Scientist: A glutamate sits just past a pair of leucines on one helix of this site, a charge beside a hydrophobic patch. The target is a polymerase beta nucleotidyltransferase domain-containing protein from Chloroflexota: MAERAANLNGNKVYPEGDKLVEALRSFFAGQEDVVAAYLFGSHATGKARPQSDVDTAVLLSEDDDLARFYRRLRLIDEVSDVCGREADVIVLNDAPPLLQNEVLKHGRLLFERDRAARVEFEVQAGKIYADLKPMYDFHTQDLFKKIKEVGLGGRRRRRRRSAETAR

The starting design is a 66-residue minibinder: MTLREAKEKQRRSYMKATRRFLDEIIDRIEKEFGIKLSPEDVAEVVDELFDRFELVDGNPLFGVLQ

The predicted pose of the binder on its target:
Amino acid sequence: MAERAANLNGNKVYPEGDKLVEALRSFFAGQEDVVAAYLFGSHATGKARPQSDVDTAVLLSEDDDLARFYRRLRLIDEVSDVCGREADVIVLNDAPPLLQNEVLKHGRLLFERDRAARVEFEVQAGKIYADLKPMYDFHTQDLFKKIKEVGLGGRRRRRRRSAETAR
Amino acid sequence: MTLREAKEKQRRSYMKATRRFLDEIIDRIEKEFGIKLSPEDVAEVVDELFDRFELVDGNPLFGVLQ
């Protein structure tokens, strides 16, 4: 019997460490539309607490973006059941480039069905992120400039003024 | 679940997933200005950065459900 049982006191029993990784890998290996799966967040960095949410990401073979949206909802439920705790599943096909880069740079590969497809996706995601990085940097610096000029309190007052009364 | 509710949930999910990146920017702000941001100010800056980055990405969070 697998390590799924809760103790008799009603406390949740969660796979942890290597058992968590193996449970996730086994689950994704059974999902034929999953090209690759990643673990990221605190569980990937080793800083997870027992009740930390489990953050995963997938590359799907499904070409229809609406079908991928509904697939994500089912995957969230299924992964949560596997982990015995709250989980999230990010569909990398549809994720913004910034999020794609975070998963690919700081996550851990759990499973791959098609290495060529995964490598191609990772290369393209990296190219797109590199093209956009100067714009992320610009917006960061523009925010720094506005904070220096107006301060943080001015931002809240400006937002309320715009919502209540025109200038 | 409505489309609007799904969009809001996905936004929270994506913001959580990029939190490491956003926290690095918060740290840079605190260093640049020699300040410690209140939790309320951090939340506002995080929301502002995320909104700006959504514009860079060129797609709404639920572009597939437009």

Colleague: That glutamate is the target's E102, beside L98 and L99. Every structure and binding outcome I describe is predicted, not measured.

Scientist: Is it true that the binder with A17G and F21R binds more poorly than the start?

Colleague: No, it is predicted to bind more strongly and becomes the current lead. In the first helix, F21 rests against target L98 and E102; R21 stays against E102 and hydrogen-bonds to target Y129. G17 largely gives up alanine's contact with target F40 and L99. Arginine plausibly suits the acidic neighbour, but neither substitution is isolated.

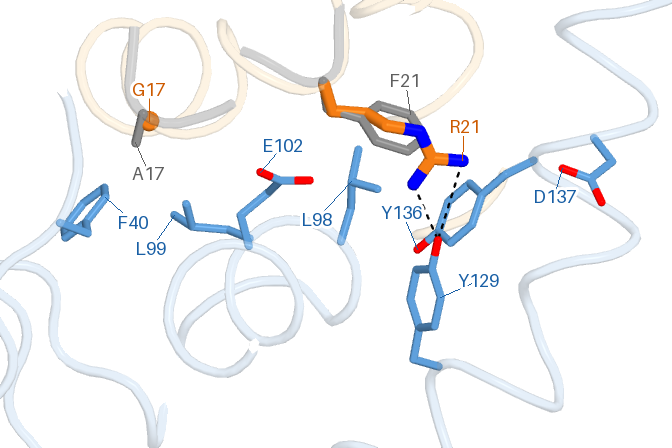
F21R and A17G near target F40, E102 and Y129, with old side chains gray, new ones orange and target residues blue. Throughout, dashed lines are the polar contacts of just the one model drawn; only those that persist from model to model count as bonds in the text.

Scientist: How would you categorise K9R, T18L and N59Q?

Colleague: Affinity-neutral in the prediction, so the lead stands. R9 newly reaches target I76, L18 covers target L98 and L99 as threonine does, and loop position 59 stays unengaged.

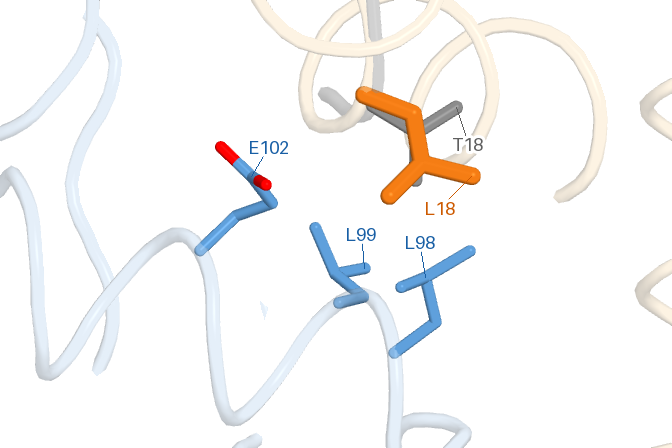
T18L beside target L98, L99 and E102.

Scientist: Rate G17W, T18Y and V56Y: positive, negative or null for affinity?

Colleague: Strongly negative, as modelled. W17 reaches target F40, D55, T56, I90 and L99, and Y18 adds target P96. On the second helix, however, Y56 loses valine's contacts with target L132, M135 and Y136. The combined bulk may fit poorly.

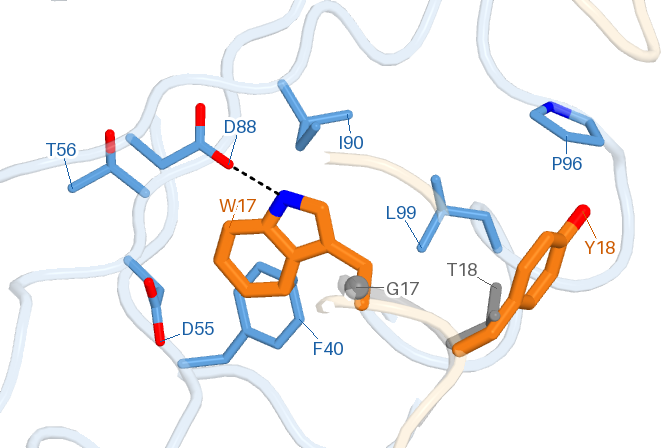
G17W and T18Y with target F40, I90, P96 and L99.

Scientist: Should I prioritize K16L, R20V and D41F?

Colleague: No, predicted binding falls sharply. K16 loses its salt bridge to target D53, and R20 its bridge to target E102 and hydrogen bond to H106. F41 adds target I147, apparently a poor exchange for those polar pairings.

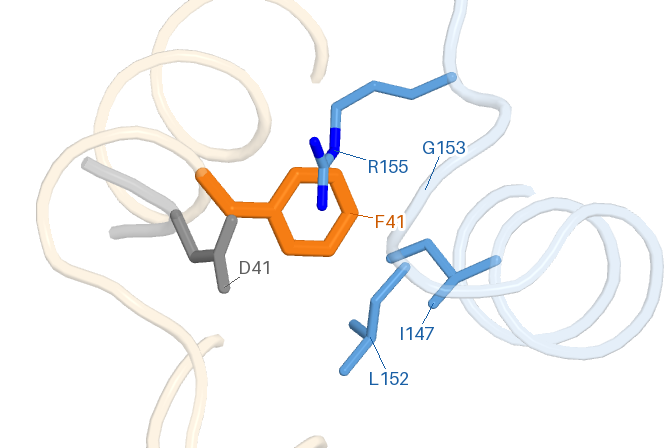
D41F near target I147 and L152.

Scientist: Is the candidate with R52H, F62M and L65M a gain-of-binding variant?

Colleague: No, computed binding is neutral. H52 keeps target H139 but loses L143 and the D142 salt bridge, perhaps offset by less repulsion from target K146. M62 meets target M135, while position 65 stays free.

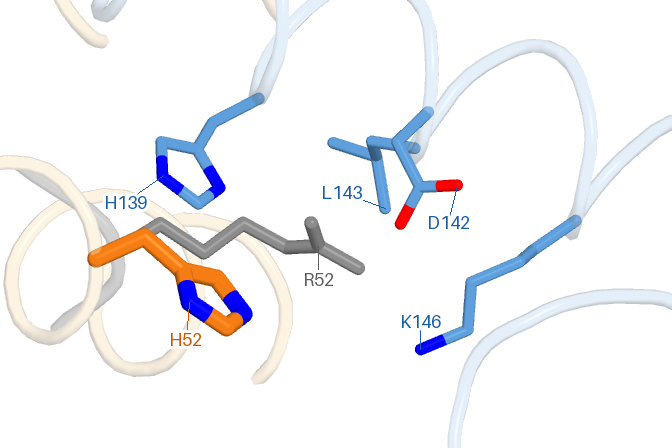
R52H with target H139, D142, L143 and K146.

Scientist: A labmate thinks Y14L, R21Q and G63A weaken binding. Your opinion?

Colleague: The prediction agrees, by a wide margin, and the binder shifts. L14 keeps target P96 but loses I90 and L99; Q21 loses the hydrogen bond to target Y129. Position 63 stays unengaged. Either shortened side chain could be responsible.

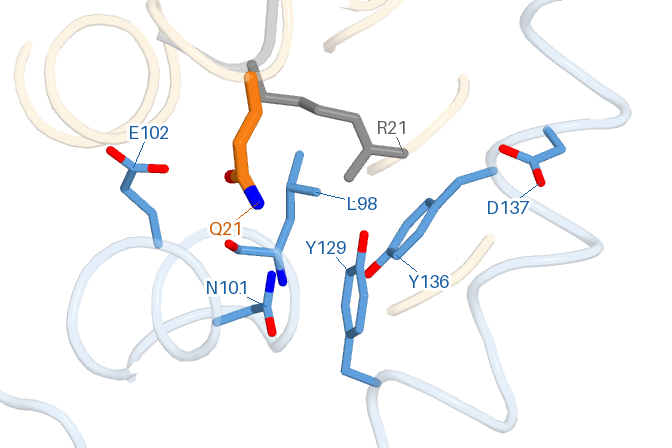
R21Q near target L98, E102 and Y129.

Scientist: Which category fits L3F with D41K?

Colleague: Predicted affinity-neutral. Position 3 makes no lasting contact either way, and K41 replaces packing against target L152 with a hydrogen bond to its backbone. A negative charge seems dispensable there.

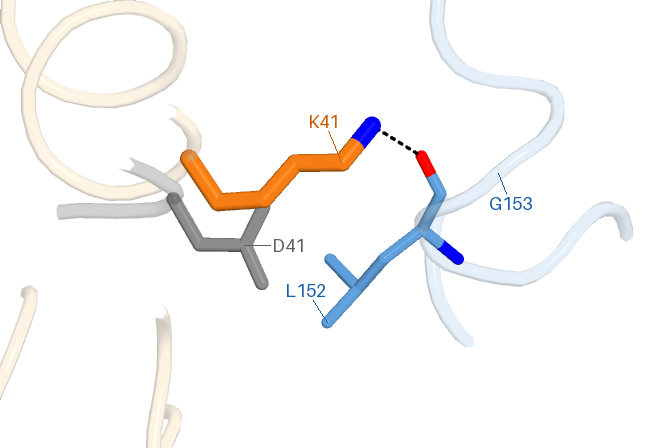
D41K beside target L152 and G153.

Scientist: How do you rate I29V, E32Q and D41E?

Colleague: Positive for predicted affinity, and this becomes the current lead, retaining A17G and F21R. The binder repositions. V29 keeps target F144 and trades I147 for T140, Q32 leaves target F144 to hydrogen-bond with Q141, and E41 stays on target L152. Binder Q10, Y14 and R21 gain target F69, A95 and N101 respectively, so the benefit may lie in the overall seating.

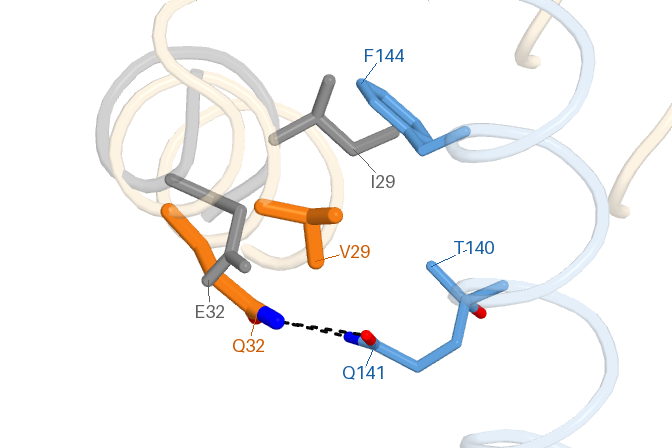
I29V and E32Q near target T140, Q141 and F144, with the old binder laid onto the new pose.

Scientist: Should F33M with F53L be a priority?

Colleague: No, expected binding drops steeply. M33 keeps target F144 and K148 but loses Q141 and K145. L53 keeps target Y136 but loses L98, suggesting that leucine cannot span the gap the ring does. Their shares of the drop are unresolved.

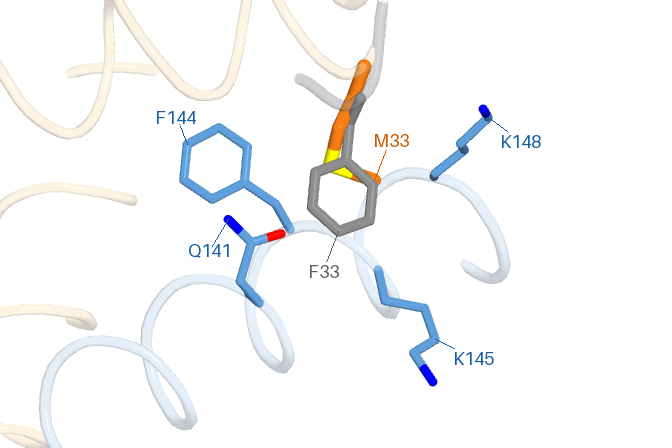
F33M with target Q141, F144, K145 and K148.

Scientist: Do R21E and D57W count as a gain?

Colleague: No, a large predicted loss. R21 salt-bridges to target E102 in the current lead; E21 puts like charges together and loses target Y129. W57 abandons target P97 and the Y136 hydrogen bond for L132. Repulsion and lost hydrogen bonds probably both contribute.

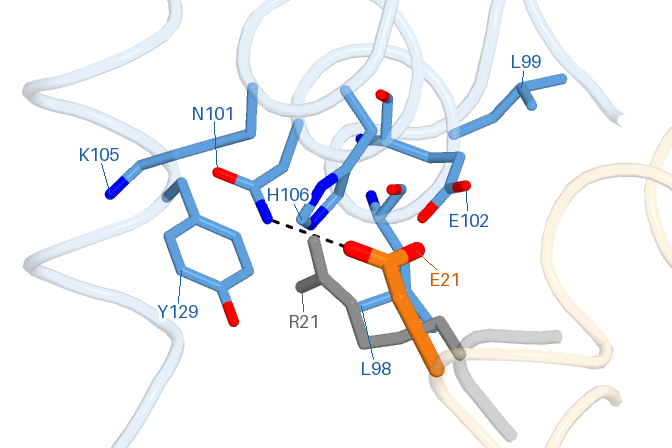
R21E near target N101, E102 and Y129.

Scientist: Is it fair to suspect that Q32V, E41Q and G63L bind more poorly than the current lead?

Colleague: Yes, modelled binding is weaker. V32 cannot hydrogen-bond to target Q141 through its side chain and lies against F144 instead. Q41 keeps target L152, while L63 loses glycine's faint contacts around target H139. The binder moves, losing Q10's contact with target F69 and Y14's with A95.

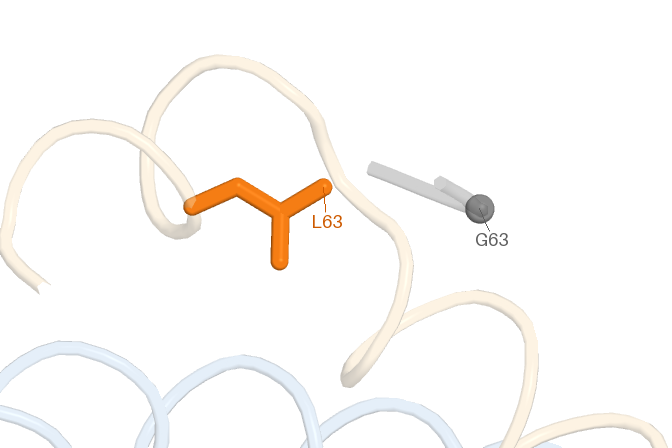
G63L, with the old binder laid onto the new pose and no target residue close enough to draw.

Scientist: Categorise Q10N with R20H.

Colleague: Affinity-reducing, by prediction, with a shifted pose. N10 hydrogen-bonds to target R72 but loses F69. H20 lets go of target E102 and H106, presumably lacking arginine's reach and dependable charge.

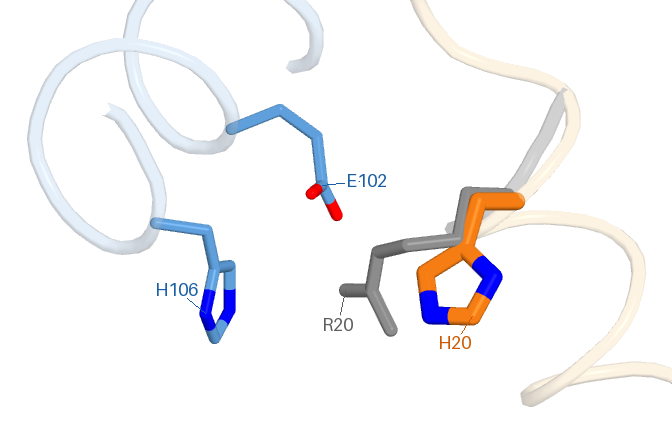
R20H with target E102 and H106.

Scientist: Positive, negative or null for Y14L with L49Y?

Colleague: Very negative for computed affinity. Tyrosine 14 covers target I90, A95, P96 and L99; leucine retains only L99. Y49 keeps target L143 but loses T140, and the binder shifts. Both candidates containing Y14L fare badly, hinting that this patch prefers a broad ring, though neither isolates it.

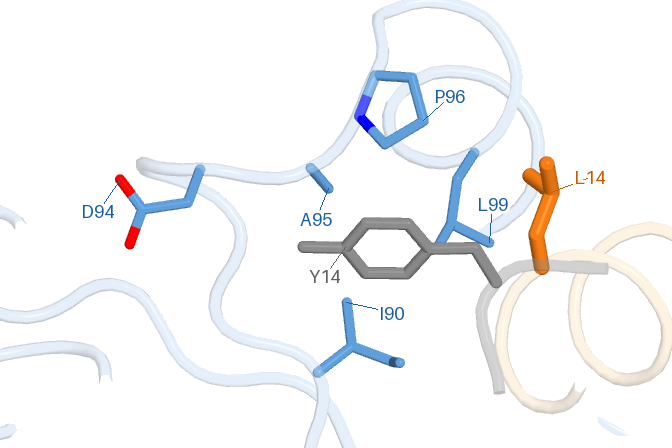
Y14L near target I90, A95, P96 and L99.

Scientist: Would you prioritize K9R, T18L and N59Q on this lead?

Colleague: No, here predicted binding falls a long way. R9 only grazes target I76, L18 keeps target L98 and L99, and Q59 stays free, which hardly explains it. Elsewhere, binder R21, L22 and E30 lose target N101, L98 and F144 respectively. Substitutions that are neutral on one background can be costly on another.

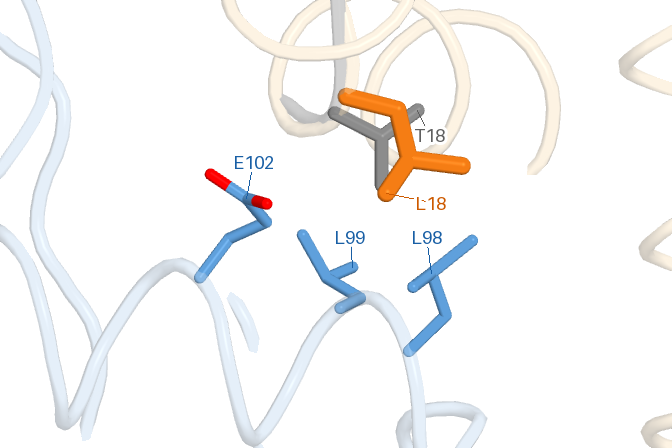
T18L with target L98, L99 and E102.

Scientist: Should R21G, E44D and R52F be considered a gain?

Colleague: No, they lose heavily in modelled binding. G21 reduces arginine's network with target L98, N101, E102 and Y129 to a backbone hydrogen bond with E102. The shorter D44 leaves target L152. F52 keeps target H139 and adds M135, but forfeits L143 and the D142 salt bridge.

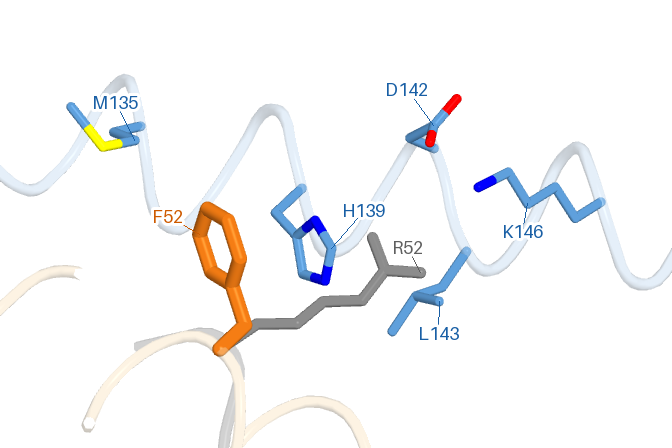
R52F near target M135, H139, D142 and L143.

Scientist: My labmate expects F33D with F62H to bind more poorly. Is that so?

Colleague: No, predicted binding is comparable, and the lead stays. D33 exchanges packing against target Q141, F144 and K145 for a salt bridge with K148, which may compensate. H62 leaves target H139 and just brushes M135. Neither phenylalanine appears essential.

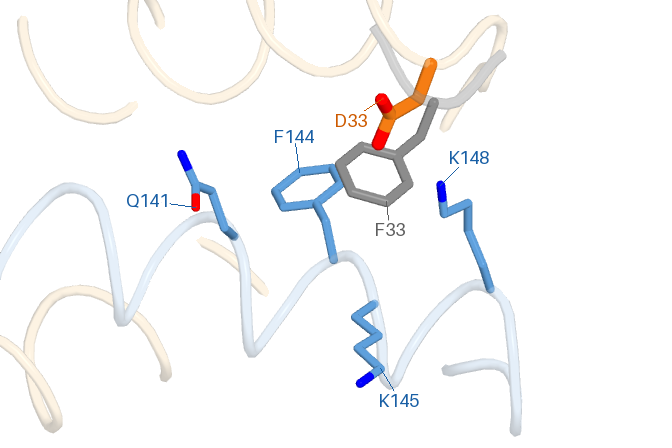
F33D beside target Q141, F144, K145 and K148.

Scientist: Are S13E and E41A affinity-enhancing, reducing or neutral?

Colleague: Strongly reducing, as computed. S13 hydrogen-bonds to target R72 and D88; E13 pairs with R72 alone, perhaps because acidic D88 disfavours another acid. A41 scarcely reaches target L152, and the binder shifts, pulling its L3, A6 and K7 off target F69.

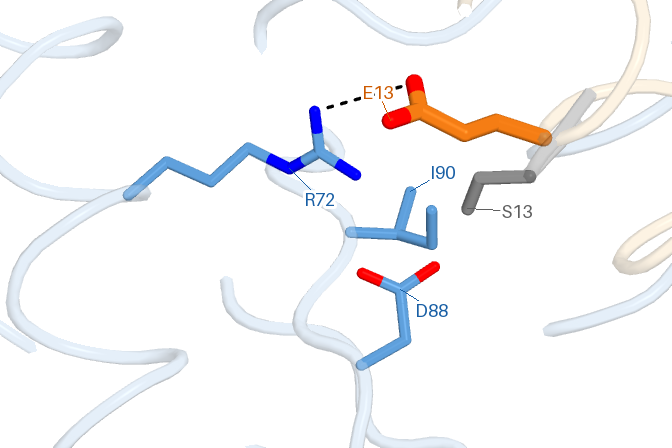
S13E with target R72, D88 and I90.

Scientist: Does K16R with L37K deserve priority?

Colleague: No, expected binding is much weaker. K16 bridges target D53 and D55, whereas R16 bridges D55 and D88, so equal charge does not preserve geometry. In the loop between the helices, K37 loses leucine's hydrophobic contact with target F144. Either change could matter.

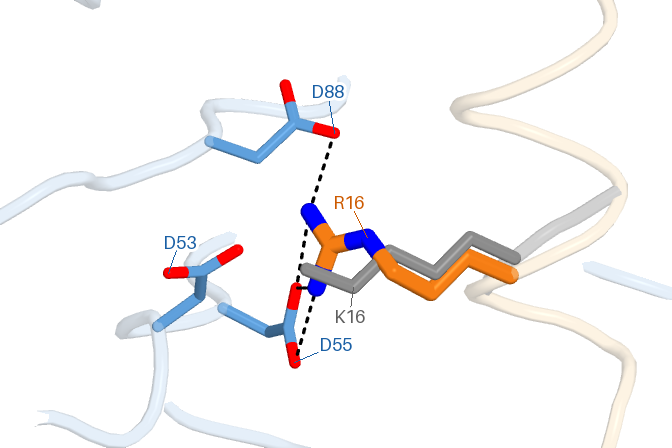
K16R near target D53, D55 and D88.

Scientist: Is E48Q, D57E and F62L a gain-of-binding candidate?

Colleague: No, it is predicted to be neutral. Q48 keeps target L143. E57 preserves target P97 and the Y136 hydrogen bond, adding P96 and a bond to the L98 backbone. L62 loses target H139, possibly cancelling those additions.

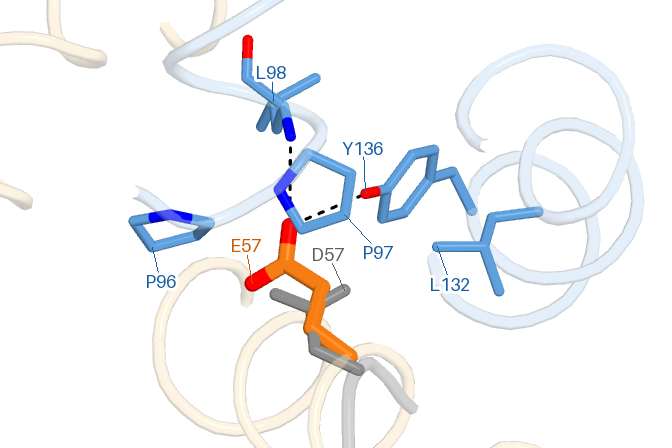
D57E with target P96, P97, L98 and Y136.

Scientist: Which design comes out best overall?

Colleague: The one carrying A17G, F21R, I29V, E32Q and D41E, predicted to bind far better than the start, with a confidently modelled interface: MTLREAKEKQRRSYMKGTRRRLDEIIDRVEKQFGIKLSPEEVAEVVDELFDRFELVDGNPLFGVLQ

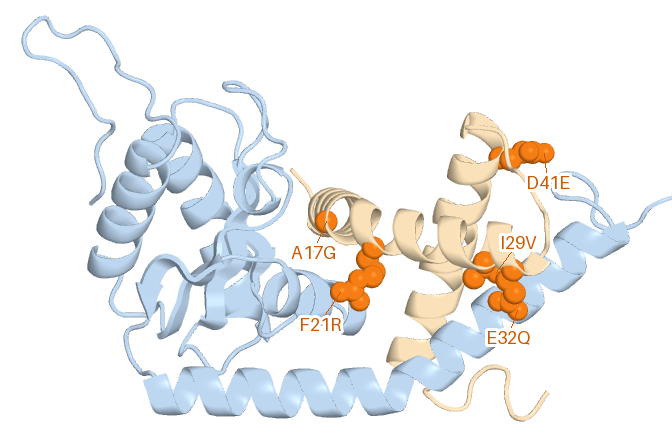
The whole final complex, target pale blue and binder pale orange, with side chains that differ from the start as orange spheres.

Scientist: What does this target want from a binder?

Colleague: The substitutions come in groups, so individual preferences are inferences. On the first helix, the predictions favor arginines at 20 and 21 around target E102, lysine at 16 for target D53 and D55, and a small hydroxyl at 13 for target R72 and D88. They also favor a broad aromatic at 14 over target I90 and L99, with valine at 29 and glutamine at 32 facing target T140, Q141 and F144.

Further along, they favor hydrophobic residues at binder 37, 49, 53 and 56 against target F144, L143, L98 and Y136, and an acid at 57 to hydrogen-bond with target Y136. Binder positions 33, 41, 52 and 62 accept some changes. Avoid an acid at 13 or 21, shortening 14, 20 or 21, and crowding 17, 18 and 56 with large rings together. Recheck any tolerated substitution whenever the binder's seating changes.